# Nanobody substitutions against a TetR-like C-terminal domain-containing protein

The target is a TetR-like C-terminal domain-containing protein from Streptosporangiaceae.

Target sequence: MPDRIAGWERLFDHVDRHHRLYAALLGRRGDPSFSARLREHCVELARDRLRNVRDHNASDTGQEMPPGELELVFAANLTLTAIIWWLEQHRPLPARQMAEAVVRFATQGYFGALSLDVLPPRP

Starting nanobody, numbered sequentially along the chain: QVQLVESGGGSVQAGGSLRLSCAASGSTSDIFGIGWFRQAPGKEREGVAALEPLLRKTYYANSVKGRFTVSLDNAKNTVYLQMNSLKPEDTALYYCAAEGFDDESDPLGDDYDYWGQGTQVTVSA

Structure prediction before any mutation:
Amino acid sequence: MPDRIAGWERLFDHVDRHHRLYAALLGRRGDPSFSARLREHCVELARDRLRNVRDHNASDTGQEMPPGELELVFAANLTLTAIIWWLEQHRPLPARQMAEAVVRFATQGYFGALSLDVLPPRP
Amino acid sequence: QVQLVESGGGSVQAGGSLRLSCAASGSTSDIFGIGWFRQAPGKEREGVAALEPLLRKTYYANSVKGRFTVSLDNAKNTVYLQMNSLKPEDTALYYCAAEGFDDESDPLGDDYDYWGQGTQVTVSA
């Protein structure tokens, strides 16, 4: 889990450092080719971090299957949506908190995340 | 963890060309910047060129502008430094470095997290 969070934290830190450029490129008058490149990066981030299960040959022998292409695309679009929302709201949360939220939602699914969200406030 | 392996160094006459390669492996989705650095004997290490792949931005030291070109092959996770019109002053040990750098850092500054072992470039008169 910490290794997964670190990957997203680096992405949000990078976006934060370039936030005006990212807001312009991802905004209503933005650049679709940039959005496509960012989505591809998010797919690779998800592939790197969500496939970090103990048995790397899980498709052949393990009990857990690595995430398929569909699930990687979901995780990438979740990440992109989170970046866009974060920029639109003028970055109201630190990069680490954004990364934790994205990773939790991506790994635990919608109902799991909602059960945790009725608990005490998050960092 | 990111691992970086440089290759392509060697000896060349002044006016010649070399292409250095930096192959990245491991958690390459952590990389938002790649830099090339060099260190000649008795001198401090200096930034030569840098690339931000996602933003498609490149940076060059004044001493190499117009002669050196940095580029990326995403399929191979490899960054190249094409060095043309080489001069004896370009003789140095060349390093590849990787990870993100913040907006307040110089892309040619050496505040990078991952470093290769270096590859020697020698330019004879």
């Amino acid at each position: 889990m910490p290794d997964r969070i670190a990957g997203w934290e680096r992405l949000f830190d990078h976006v934060d450092r370039h936030h005006r450029l990212y807001a312009a490129l991802l905004g209503r008058r933005g650049d679709p080719s940039f959005s496509a490149r960012l989505r591809e990066h998010c797919v690779e981030l998800a592939r790197d971090r969500l496939r970090n299960v103990r048995d790397h040959n899980a498709s052949d022998t393990g009990q857990e299957m690595p995430p398929g292409e569909l699930e990687l695309v979901f995780a990438a679009n979740l990440t992109l949506t989170a970046i866009i929302w974060w920029l639109e709201q003028h970055r109201p949360l630190p990069a680490r908190q954004m990364a934790e939220a994205v990773v939790r939602f991506a790994t635990q699914g919608y109902f799991g995340a909602l059960s945790l969200d009725v608990l005490p406030p998050r960092p | 963890q990111v691992q970086l392996v440089e290759s392509g160094g060697g000896s060349v006459q002044a006016g010649g060309s070399l292409r250095l390669s930096c192959a990245a492996s491991g958690s390459t989705s952590d990389i938002f910047g790649i830099g090339w650095f060099r260190q000649a004997p008795g001198k401090e290490r200096e930034g030569v060129a840098a690339l931000e792949p996602l933003l498609r931005k490149t940076y060059y030291a004044n001493s190499v502008k117009g002669r050196f070109t940095v580029s990326l092959d995403n399929a191979k996770n490899t960054v190249y430094l094409q060095m043309n019109s080489l001069k004896p002053e370009d003789t140095a040990l060349y390093y590849c470095a990787a990870e993100g750098f913040d907006d307040e850092s110089d892309p040619l500054g050496d505040d990078y997290d991952y470093w290769g072992q270096g590859t020697q470039v020698t330019v004879s008169a």

All structures were generated by a model, and the effects on binding were predicted from them, not measured.

## Trial 1: P53D, L55S and E104G

With P53D, L55S and E104G, the nanobody was a much poorer predicted binder than the starting design, which remained the reference. Binder L55 in CDR2 had rested against target H18, L21, Y22 and F34, a largely hydrophobic patch, while binder P53 and E104 had no steady contacts. The variant could not be placed reliably on the target. A small, polar serine probably left the patch uncovered, although losing the proline or adding a glycine could also have changed the loops.

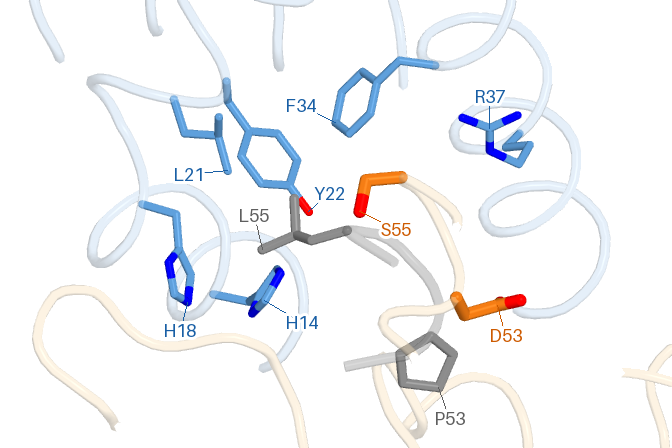
Binder L55S and P53D near target H18, L21, Y22 and F34, with old side chains in gray, new ones in orange and target residues in blue. These views use one predicted model apiece and draw its polar contacts as dashes; the text follows the consensus of the predictions, so the two can differ.

## Trial 2: D30F

The predicted effect of D30F was negative, and it was not kept. In CDR1, binder D30 had lain against target R10 and formed a salt bridge with target R49. With phenylalanine there, the model found no dependable arrangement of the complex. An acid suits a site between arginines, and a neutral ring could not have replaced that charge pairing.

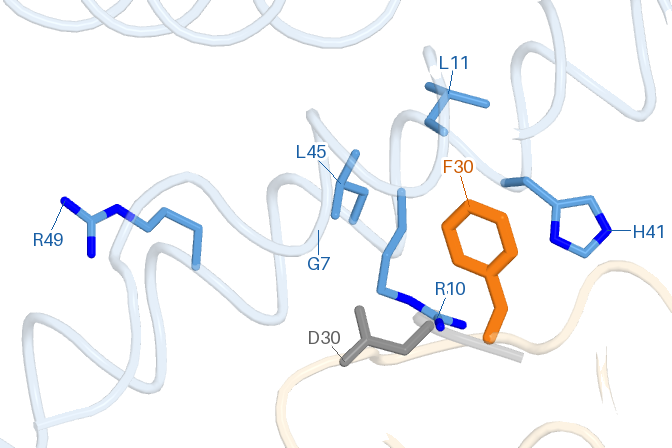
Binder D30F with target R10, R49 and nearby residues.

## Trial 3: S27T, F101A and D102T

Together, S27T, F101A and D102T made a better predicted binder, which became the reference. In CDR1, binder S27 had only grazed target D48, whereas threonine packed against it. In CDR3, binder F101 and D102 had each just brushed target R17. Now A101 sat against target R10, D13 and H14, and T102 made a backbone hydrogen bond to R17. Removing the bulky ring may have let CDR3 settle closer, but no substitution was tested alone, so the credit belongs to the set.

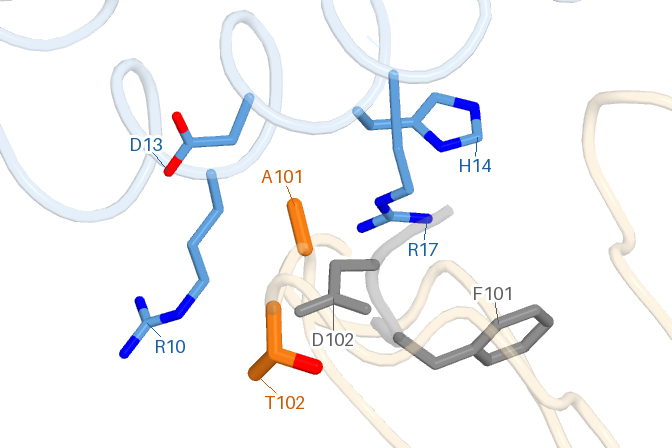
Binder F101A and D102T beside target R10, D13, H14 and R17, with the old binder laid onto the new pose.

## Trial 4: T27S, I31L and L55S

By the model, the variant carrying T27S, I31L and L55S was far less likely to bind, and the reference stood. Binder T27 had packed against target D48, I31 had scarcely reached target H41, and L55 had covered the patch around target L21 and F34. No reliable complex emerged. Serine at 55, shared with trial 1, was the likeliest cause because it removed the most nonpolar surface from the interface.

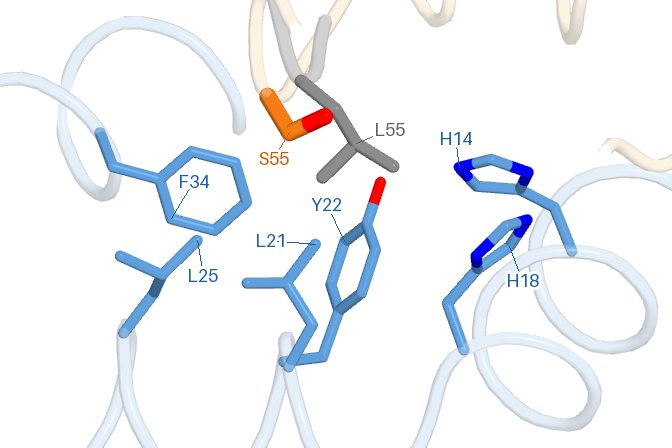
Binder L55S facing target H18, L21, Y22, L25 and F34.

## Trial 5: R56L

R56L had a strongly negative predicted effect and was dropped. Binder R56 in CDR2 had packed against target R37, bringing like charges close together. Leucine removed that apparent repulsion, yet the binding position became uncertain. Arginines can stack despite their charge, so the pairing may have been useful, or R56 may have supported its own loop. The contacts did not settle this.

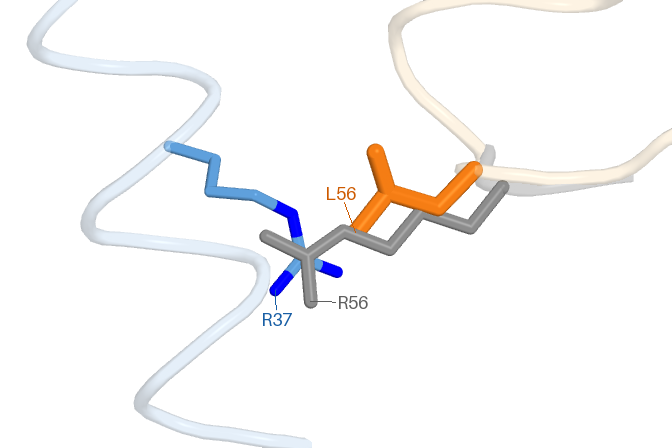
Binder R56L next to target R37.

## Trial 6: L55Y

L55Y produced a much poorer predicted binder, leaving the reference unchanged. Like leucine, the tyrosine touched target L21, Y22 and F34, but it gave up H18 and reached L25. In CDR1, binder D30 lost both its packing on target R10 and its salt bridge to R49, and binder F32 also lost R10. The hydroxyl may have been awkward to accommodate in the hydrophobic patch, shifting the nanobody enough to loosen another loop.

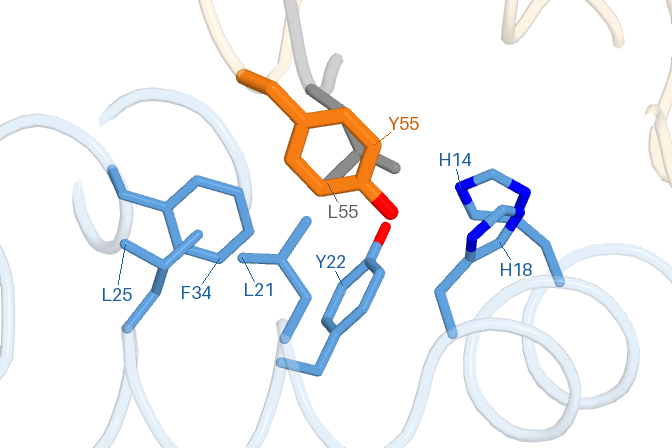
Binder L55Y among target H18, L21, Y22, L25 and F34.

## Trial 7: T27S, L55S and A101L

The predicted effect of combining T27S, L55S and A101L was strongly negative, so none was retained. The model could not settle on a placement. Binder T27 had contacted target D48, L55 the hydrophobic patch, and A101 target R10, D13 and H14. Leucine may have crowded the close approach at 101, but this variant also carried serine at 55, as had others that fared similarly badly.

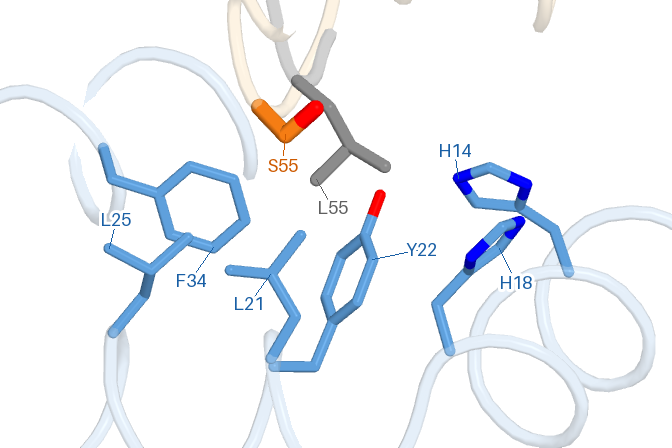
Binder L55S with target H14, H18, L21, Y22 and F34.

## Trial 8: F32Y, L54Y and G100A

F32Y, L54Y and G100A made the nanobody far less likely to bind, by the model, and were discarded. Binder F32 had nestled among target R10, L11, H14 and H41. Binder L54 had packed against target R37, L38 and H41, with a backbone hydrogen bond to R37, while G100 had no steady contact. The variant had no well-defined pose. An added hydroxyl at 32, extra bulk at 54 or reduced flexibility at 100 could each have contributed.

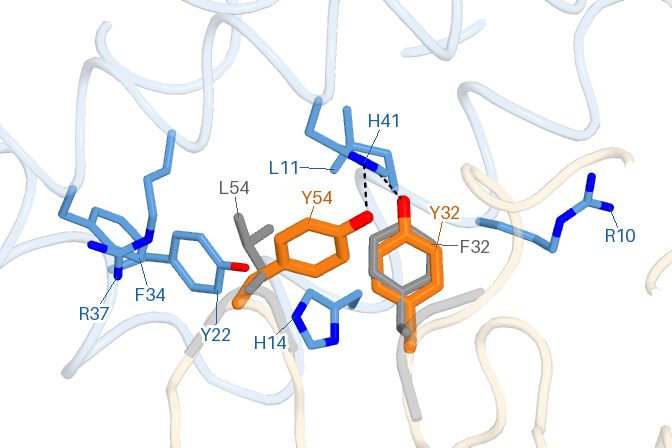
Binder L54Y and F32Y near target R10, L11, H14, R37 and H41.

## Trial 9: S29H

With S29H alone, the design was a far poorer predicted binder, and the reference was kept. Binder S29 had made backbone hydrogen bonds to target H41 and D48, a further hydrogen bond to D48, and close contact with E44 and L45. Histidine left the model without a credible complex. Serine's small size probably let CDR1 approach this helix closely, while its hydroxyl suited the aspartate.

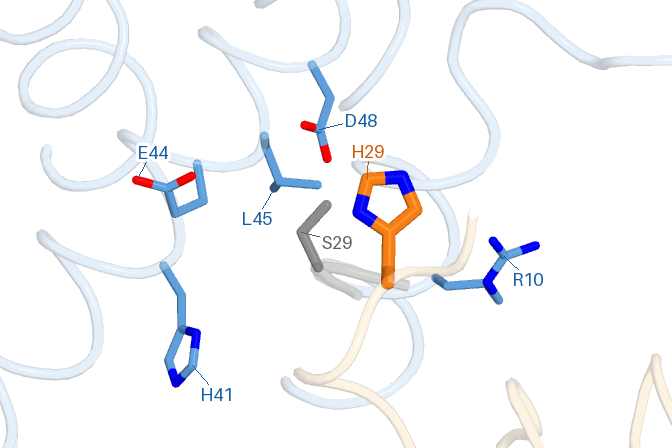
Binder S29H against target H41, E44, L45 and D48.

## Trial 10: I31V

I31V had a negative predicted effect and was not carried forward. Both isoleucine and valine at binder position 31 made only marginal contact with target H41, but the neighboring binder D30 lost its salt bridge to target R49. Isoleucine may therefore have helped hold CDR1 in shape, a role that its own target contacts would not reveal.

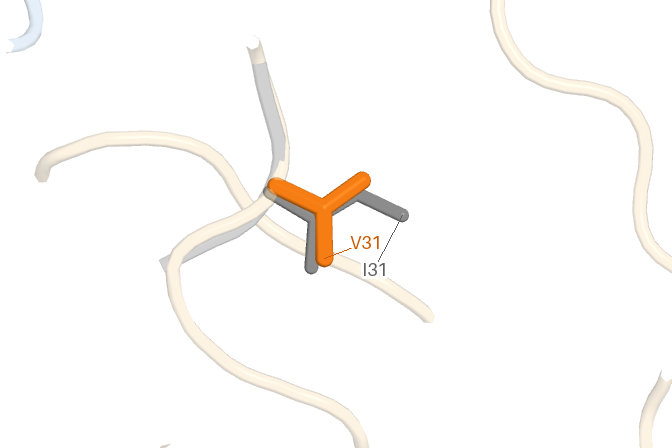
Binder I31V, with no target residue close enough to be drawn.

## Trial 11: T27K, A101K and T102R

The variant with T27K, A101K and T102R was a poorer predicted binder and did not replace the reference. Binder K27 still packed against target D48 but brought its positive charge near target R10. Binder K101 lost alanine's contacts with target R10, D13 and H14, and R102 only skimmed target R17, without the backbone hydrogen bond. Binder E104 gained contact with target H18, but the salt bridge from binder D30 to target R49 disappeared. Long, basic side chains seemed ill suited to this arginine-rich surface, although their separate effects were unknown.

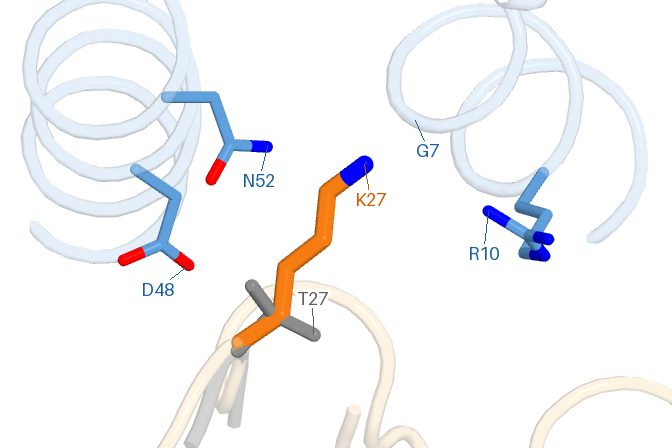
Binder T27K near target G7, R10, D48 and N52.

## Trial 12: S29G, L55Y and R56H

By the model, S29G, L55Y and R56H together left the design much less likely to bind, so the reference stayed. No trustworthy pose was found. Glycine removed the hydroxyl of binder S29 near target D48, tyrosine put a polar group at the patch around target L21, and histidine replaced the arginine beside target R37. L55Y had already been strongly unfavorable alone, so this trial said little about the other substitutions.

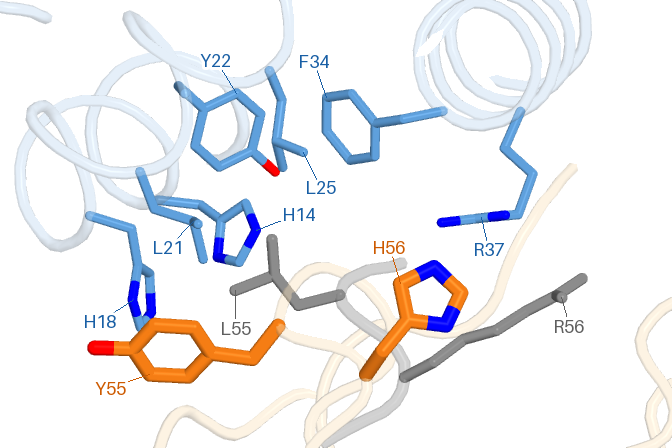
Binder L55Y and R56H near target H18, L21, Y22, F34 and R37, with the variant laid onto the earlier design's pose.

## Trial 13: K57F

The predicted effect of K57F was strongly negative, and lysine was retained. Binder K57 in CDR2 had made only glancing contact with target L21. Phenylalanine packed against target S33, F34 and R37, but the nanobody adopted a different pose. The ring may have gained those contacts at the expense of the original fit.

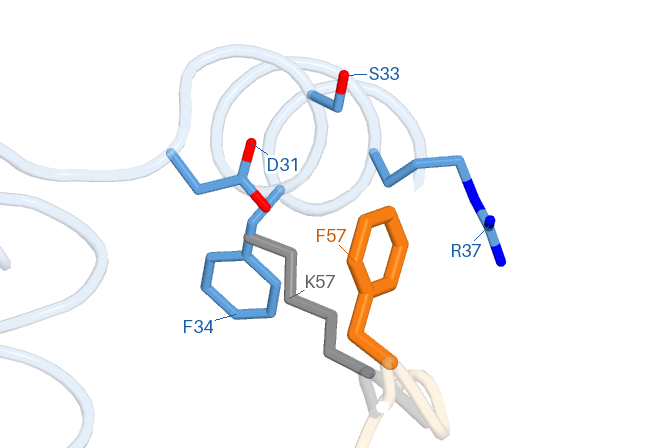
Binder K57F with target D31, S33, F34 and R37, with the old binder laid onto the new pose.

## Trial 14: S29K

S29K gave a much poorer predicted binder and was set aside. In place of binder S29's hydrogen bonds to target H41 and D48, the model offered no clear binding arrangement. Lysine might have paired with target E44 or D48, but the outcome matched that of histidine. Room for the backbone to approach apparently mattered more than complementary charge.

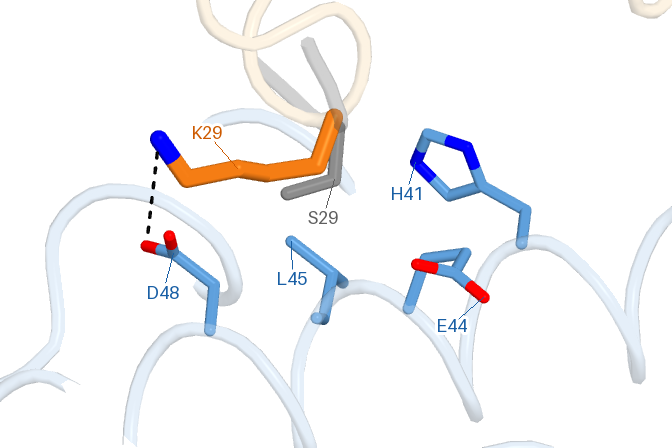
Binder S29K beside target H41, E44, L45 and D48.

## Trial 15: L55F

L55F made the nanobody a far better predicted binder and became the new reference. Phenylalanine kept leucine's contacts with target H18, L21, Y22 and F34 and extended to H14 and L25. The larger nonpolar surface probably filled the patch more completely. Tyrosine differs only by a hydroxyl, which suggested that the difficulty in trial 6 had come from that group and not from the ring.

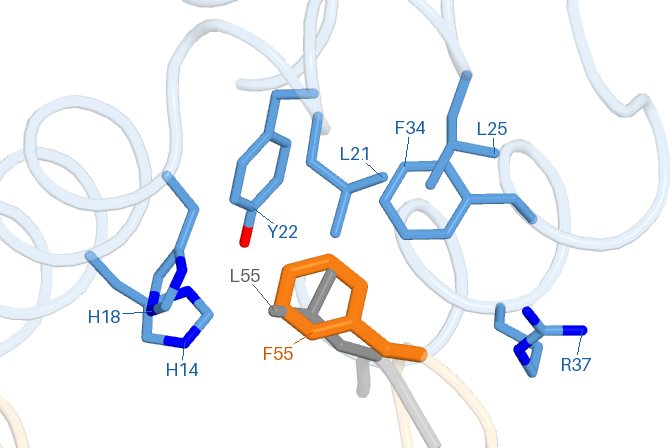
Binder L55F among target H14, H18, L21, Y22, L25 and F34.

## Trial 16: T27I, F32N and T102R

T27I, F32N and T102R had a strongly negative predicted effect against the updated reference and were rejected. Binder T27 had packed against target D48, F32 against target R10, L11, H14 and H41, and T102 by now only brushed target R17. The model could not position the variant with confidence. Replacing the well-packed ring at 32 with a small, polar asparagine was the most plausible cause, though it was not isolated.

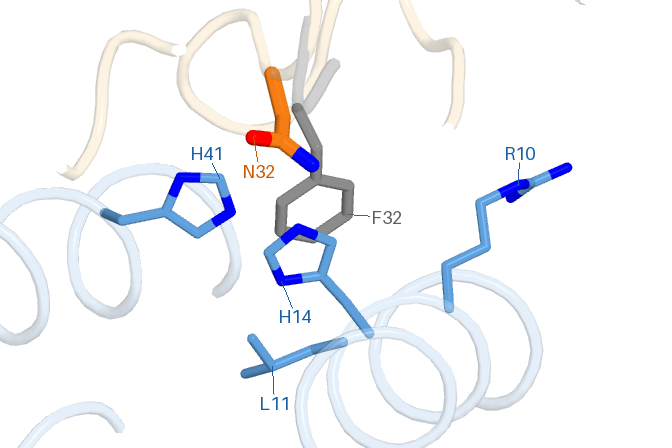
Binder F32N near target R10, L11, H14 and H41, with the variant laid onto the earlier design's pose.

## The final design

The best design came from trial 15 and carried S27T, L55F, F101A and D102T. It was a far better predicted binder than the starting nanobody, with moderate confidence in its modelled interface.

Final sequence: QVQLVESGGGSVQAGGSLRLSCAASGTTSDIFGIGWFRQAPGKEREGVAALEPLFRKTYYANSVKGRFTVSLDNAKNTVYLQMNSLKPEDTALYYCAAEGATDESDPLGDDYDYWGQGTQVTVSA

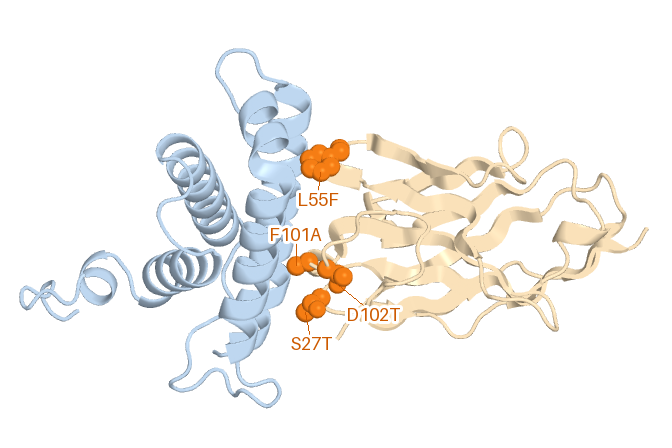
The whole final complex, with the target in pale blue, the binder in pale orange and side chains that differ from the start as orange spheres.

## What this target wants from a binder

The predictions favored an interface carried mainly by CDR1 and CDR2. The clearest preference was for phenylalanine at binder position 55, covering target H14, H18, L21, Y22, L25 and F34. Tyrosine there was unfavorable, as was every variant containing serine. Nonpolar packing also came from binder F32, between target R10, L11, H14 and H41, and from binder L54, against target R37 and L38, though neither was changed alone.

In CDR1, the predictions favored a small serine at 29 for hydrogen bonding to target H41 and D48, an acid at 30 for target R49, and isoleucine over valine at 31. Binder T27, A101 and T102 were favored as a set, with T27 meeting target D48 and A101 retaining contact with target R10.

The model disfavored bulky side chains at binder position 29, added positive charges at 27, 101 and 102 together, and the hydrophobic replacements tried for binder R56 and K57. New local contacts did not help predicted binding when they came with a changed pose or the loss of the salt bridge to target R49.